The target was the regulatory protein RecX from Eubacteriales.

Target sequence: MVTVTECTTLGKGRLRFHLDNGTELVLYRGEAKQFRMREGSTLSDEEEHQLIYEVVGKRAKRRTMHLLEQMDRTEQQLREKLKQGGYPQACIDLALEYVKSFHYVDDYRYACTYINYRQDRMSRYQLKVKLYGKGVPGEVIDRALEECYEGDEQEQIIHLLEKKKFDAQNSDQKEFTRVYQYLMRRGFRSNDVLHAMKSKQ

Starting minibinder sequence: MKLSKYFSRKEGRFIYRRLKVMLRYGLKPLEDALEQFKGLLDDDEFEKLKEVVKQYKNPKELSSDFKKEYFN

Computed backbone of the complex, before any changes:
Amino acid sequence: MVTVTECTTLGKGRLRFHLDNGTELVLYRGEAKQFRMREGSTLSDEEEHQLIYEVVGKRAKRRTMHLLEQMDRTEQQLREKLKQGGYPQACIDLALEYVKSFHYVDDYRYACTYINYRQDRMSRYQLKVKLYGKGVPGEVIDRALEECYEGDEQEQIIHLLEKKKFDAQNSDQKEFTRVYQYLMRRGFRSNDVLHAMKSKQ
Amino acid sequence: MKLSKYFSRKEGRFIYRRLKVMLRYGLKPLEDALEQFKGLLDDDEFEKLKEVVKQYKNPKELSSDFKKEYFN
């Protein structure tokens, strides 16, 4: 038996509820009406289970599949999207278990795809930083880079120096700094950039 | 087969969009598609889909017919 301790209107037919067991969830008005949810109302254990696992949990699965229809996503990205949608942790776990069991979500696959599309123009370090920002665990990133990254960063730097028509023998300090900063903005390591710029002949 | 006999426009579009995700990730036998839909559909929707699926050889044909019926 749980008691609704708070109800807040969110707009667009949605309501946020707090239960006395610590659960927070967002319901549409029809769902709230089905369970007679209002401040001070109670749910049996059976009603709470139905609400969490059959009503809201199924909606979480549907929402997750909708998000995946748009693009490939990391597990963390999905968890964050569902949390922002007001889904309780049990519903988020249920939805993620479902999509992971069918391999619709796979952080290693995500990382390898990301690397393959960008390795010709991004350094190993920048790929790692970006993948961290996408929510991929560091261990997974390291394995994906080991298997999938075939970029030659020295050749990438040399190619860009040639496109910029950089001439180490005829550049002044301003030109050197400008080209150096350009290469650093593209995510190359300072040592590699300096080596290439000093040895480019 | 006339899919509108079984599913409204809203239901048919939902099924198609989910089939599209399933096919993207390598869905092969129709039995696997049914099992995945069991967690997404209401019982009556699922029973209707079970009957429809019997008319198809593979998920690609099923997906094609849903697209044709509900998306032009």

Nothing was measured in a laboratory: all structures were predicted, and each effect was judged from the computed interface.

The first replacement, L40D, was predicted to be unfavorable for binding. In helix 2 of the starting binder, Leu40 lay against target Lys61, Arg62, Met65 and Tyr98, and its backbone hydrogen-bonded to Arg62. The aspartate design could not be placed reliably, suggesting that a short, charged side chain was a poor substitute for nonpolar bulk, even beside basic residues.

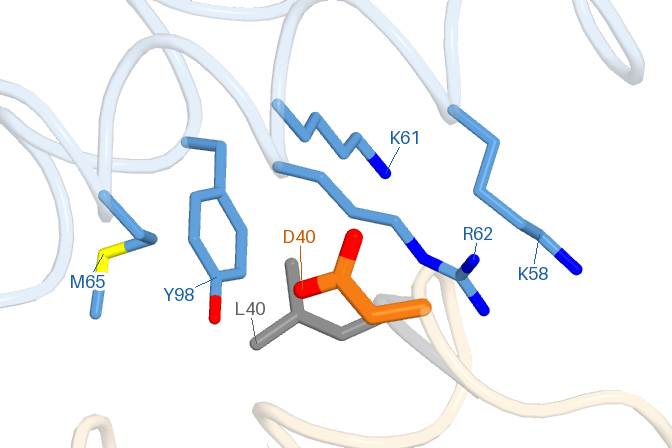
L40D overlaid on the earlier pose near target Lys61, Arg62, Met65 and Tyr98, with the old side chain gray, the new one orange and target residues blue. Here and below, any dashes link polar atoms that lie close in one sampled model; some don't hold up in repeat predictions, and the text doesn't count them.

For Y25N, predicted binding was lower than for the starting design. Tyr25, in binder helix 1, had hydrogen-bonded to target Asp72 and rested against target Tyr104 and Arg109. With asparagine, no dependable binding geometry emerged. Its amide can form hydrogen bonds but probably lacked the reach and broad surface of the ring.

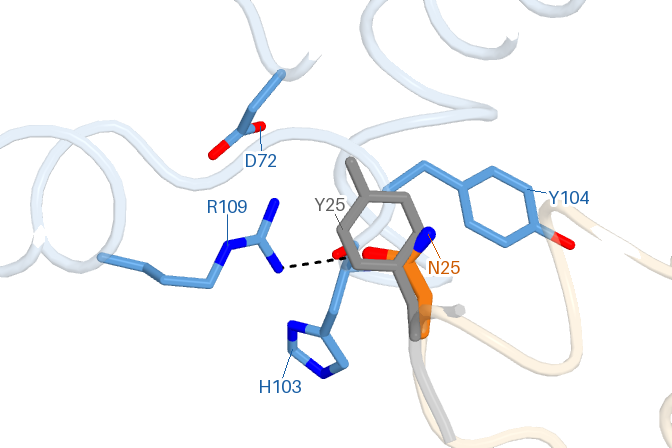
Y25N beside target Asp72, Tyr104 and Arg109.

Once Q36H was made, the modelled interaction was greatly strengthened, and this design became the current lead. Gln36, in binder helix 2, had touched target Phe102 and hydrogen-bonded to target Tyr104 and, through its backbone, Tyr98. His36 kept these contacts and also packed against Tyr104. Its flat, polar ring plausibly suited this aromatic patch.

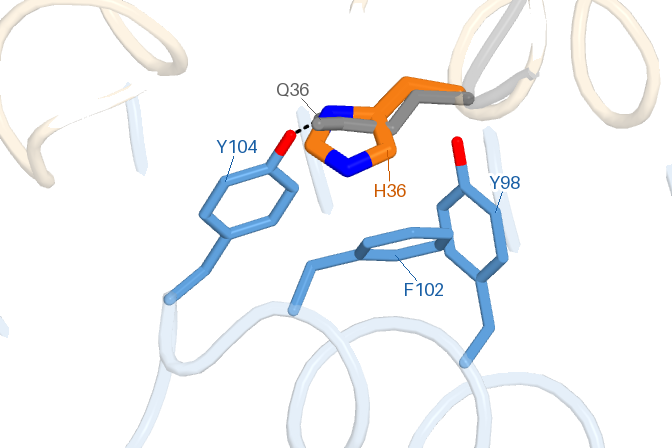
Q36H with target Tyr98, Phe102 and Tyr104.

Y25R, made in the His36 lead, was computed to be strongly unfavorable. The arginine design had no reliable pose to compare with the tyrosine's contacts at target Asp72, Tyr104 and Arg109. Although arginine could in principle pair with Asp72, both replacements at this position pointed to a need for the tyrosine ring, its hydroxyl or both.

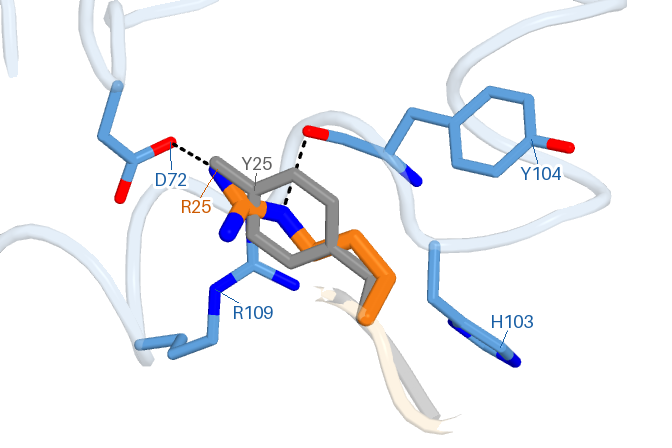
Y25R near target Asp72, Tyr104 and Arg109.

For L41V, expected binding was lower than for the current lead. The backbone of Leu41, in a binder loop, had hydrogen-bonded to target Lys58. Val41 only grazed target Lys58 and Arg62, and the salt bridge from binder Glu45 to Arg62 disappeared. Valine branches close to the backbone and may have shifted the loop, disturbing both interactions.

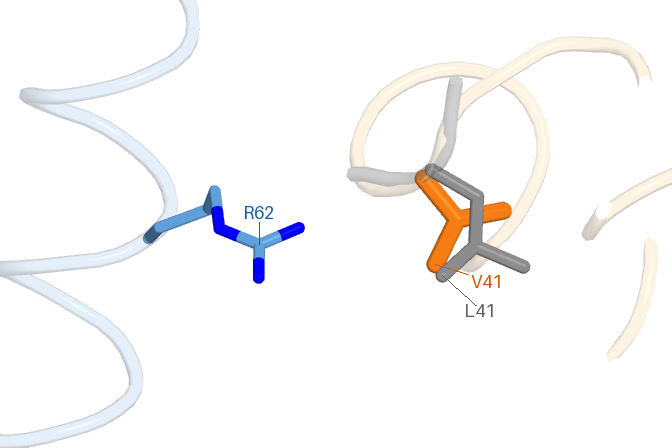
L41V next to target Arg62.

With G39P in place, the predicted interaction was much stronger, and the replacement joined Q36H in the current lead. Gly39, in binder helix 2, had made only marginal contact with target Lys58 and Lys61, whereas Pro39 settled against target Lys61 and Tyr98. The ring supplied nonpolar surface that glycine lacks and may also have stiffened the backbone beside binder Leu40.

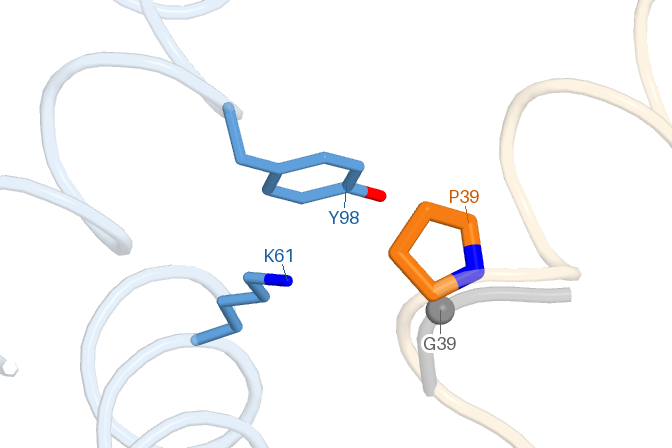
G39P with target Lys61 and Tyr98.

R17K had essentially no predicted effect and was not carried forward. In the current lead, Arg17 of binder helix 1 lay along target Glu69 and formed a salt bridge with it. Lys17 kept the contact without the bridge, implying that this particular ion pair contributed little.

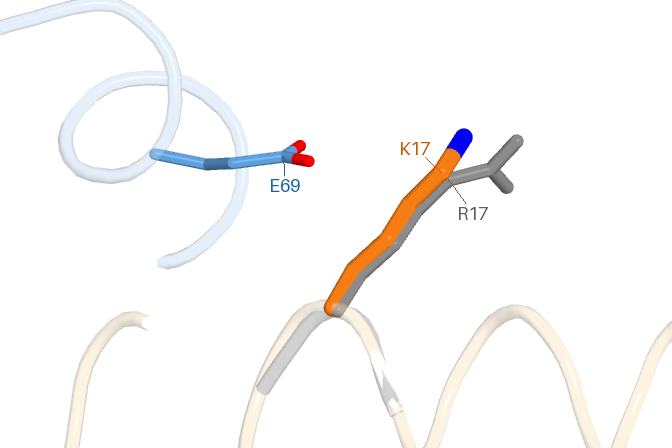
R17K beside target Glu69.

For H36R, modelled binding held roughly steady, and the lead kept histidine. Binder Arg36 retained the backbone hydrogen bond to target Tyr98 and the contact with target Phe102, but lost both the packing and the hydrogen bond with target Tyr104. Binder Arg18 meanwhile reached target His66. Either this compensated, or the Tyr104 contacts were not the only way to satisfy the site.

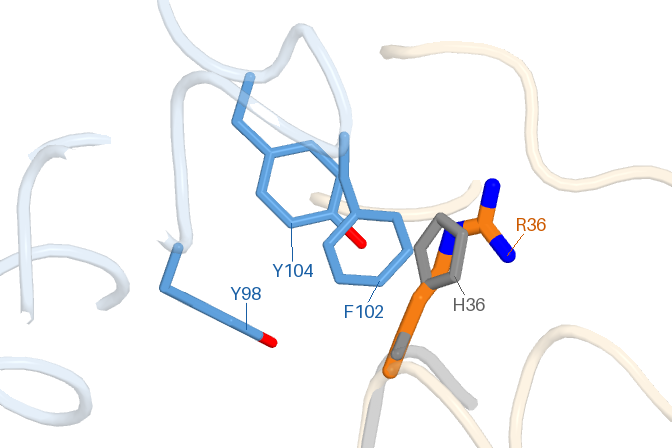
H36R among target Tyr98, Phe102 and Tyr104.

After D42E, the computed interaction was about the same as in the current lead, which stayed unchanged. Asp42, in the binder loop, had formed a salt bridge with target Lys58, while the longer Glu42 simply leaned against that lysine. The bridge appeared dispensable, as ion pairs that compete with water often are.

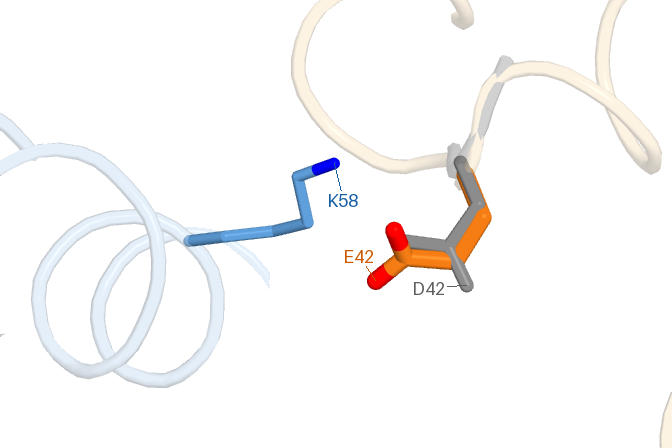
D42E next to target Lys58.

R24I was predicted to be highly unfavorable. Arg24, in binder helix 1, had hydrogen-bonded to the backbone of target Leu68 and Glu69. The placement of the isoleucine design was uncertain, but a short hydrocarbon side chain cannot donate such bonds, and their loss was a likely cause.

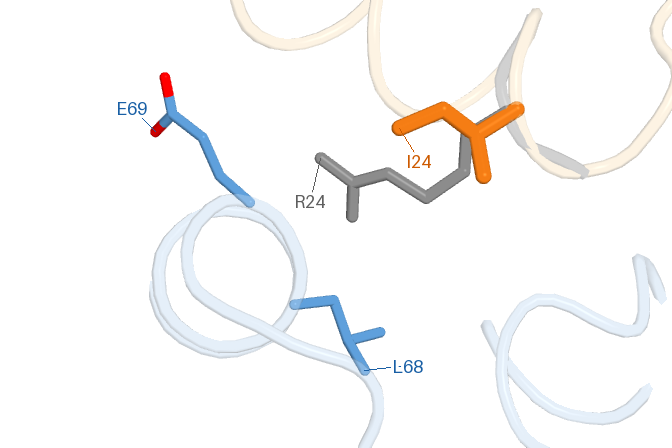
R24I with target Leu68 and Glu69.

For R24E, predicted binding was far lower than for the current lead. Binder Glu24 made no persistent target contact, and although binder Arg18 gained contact with target His66, binder Glu45 lost its salt bridge to target Arg62. Like isoleucine, charged glutamate cannot donate hydrogen bonds to backbone carbonyls, so the position seemed to need a long donor rather than polarity alone.

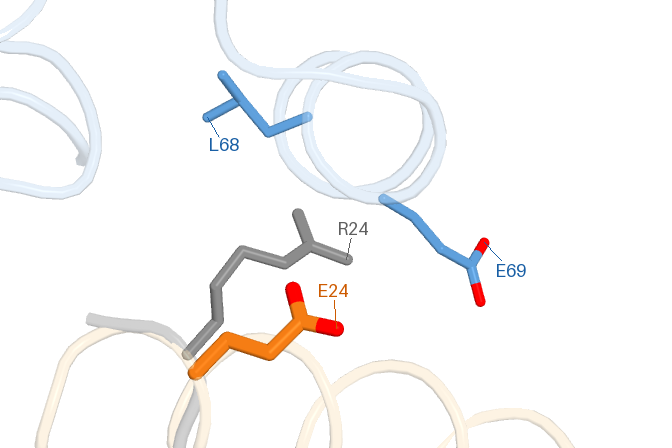
R24E beside target Leu68 and Glu69.

Once E35D was made, the modelled interaction was essentially preserved, and the lead retained glutamate. Glu35, in binder helix 2, had rested on target Phe102, which the shorter Asp35 scarcely reached. That contact was probably a minor one.

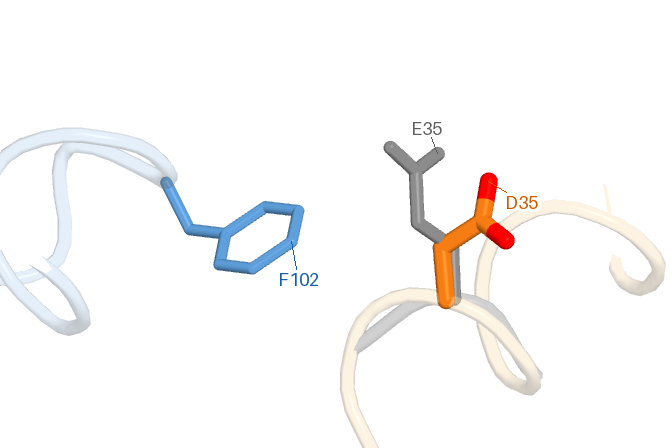
E35D near target Phe102.

L40G was computed to be very unfavorable. Glycine removed the side chain that had nestled among target Lys61, Arg62, Met65 and Tyr98, and no trustworthy pose resulted. Together with L40D, this suggested that the leucine's nonpolar bulk mattered, although glycine may also have loosened binder helix 2.

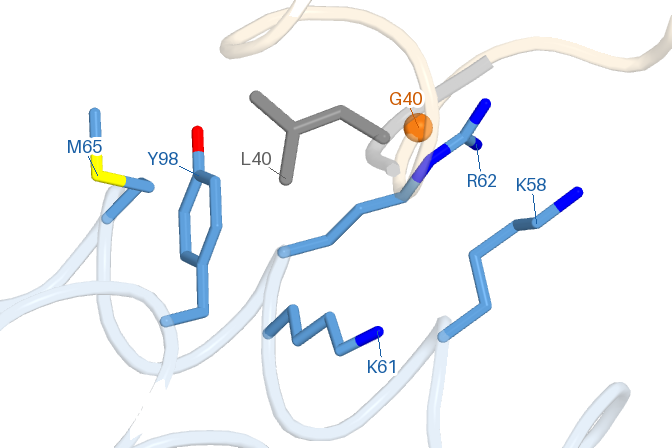
L40G overlaid on the earlier pose, with target Lys61, Arg62, Met65 and Tyr98.

For M22A, expected binding was much lower than for the current lead. Ala22, in binder helix 1, still touched target Tyr104 as methionine had. Binder Arg18 even gained contact with target His66, and binder His36 added contact with target Met65 and a hydrogen bond to target Tyr98. These contacts did not explain the decline; the smaller side chain may have left a cavity.

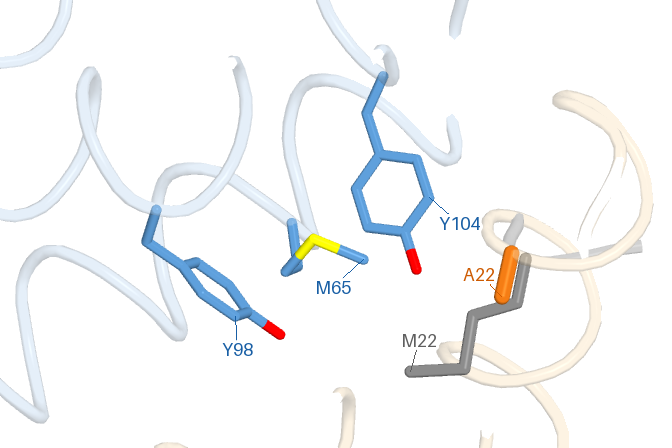
M22A with target Met65, Tyr98 and Tyr104.

Once R18A was made, the predicted interaction was strengthened, and the design became the current lead. Arg18, in binder helix 1, had lain against target Met65 and formed a salt bridge with target Glu69, whereas Ala18 merely brushed Met65. Binder Arg17 also lost its bridge to Glu69, but binder Lys20 gained contact with that glutamate and binder Val21 with target Tyr104. Removing a bulky side chain may have let the helix seat more closely.

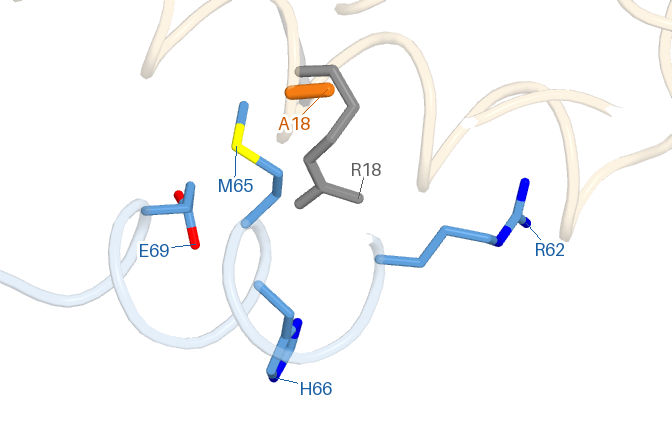
R18A near target Arg62, Met65, His66 and Glu69.

The best design overall combined R18A, Q36H and G39P, and was predicted to bind far better than the starting design.

Final sequence: MKLSKYFSRKEGRFIYRALKVMLRYGLKPLEDALEHFKPLLDDDEFEKLKEVVKQYKNPKELSSDFKKEYFN

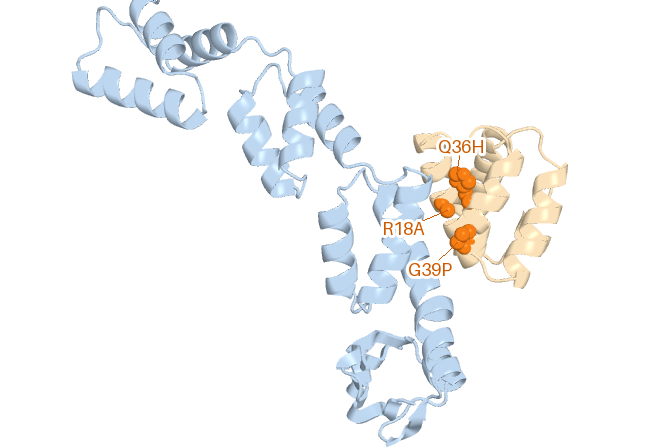
The whole final complex, with the target pale blue, the binder pale orange and the side chains changed by R18A, Q36H and G39P as orange spheres.

Overall, the predictions favored a binder that covered the target surface around Met65, Tyr98, Phe102 and Tyr104 with nonpolar and ring-shaped side chains. On the binder, this meant bulky nonpolar residues at Met22 and Leu40, supported by Val21, together with proline at 39 and histidine at 36, where arginine did about as well. They also favored two polar anchors: binder Tyr25, an aromatic ring able to hydrogen-bond to target Asp72, and binder Arg24, a long donor reaching the target backbone at Leu68 and Glu69. Small alanine was preferred to arginine at binder position 18, while positions 17, 35 and 42 tolerated conservative replacements, so several salt bridges appeared to count for less than close fit. The changes to avoid, by these predictions, were shrinking binder Met22 or Leu40, placing an acid at 24 or 40, giving up the Arg24 donor or the Tyr25 ring, and introducing valine into the loop at 41.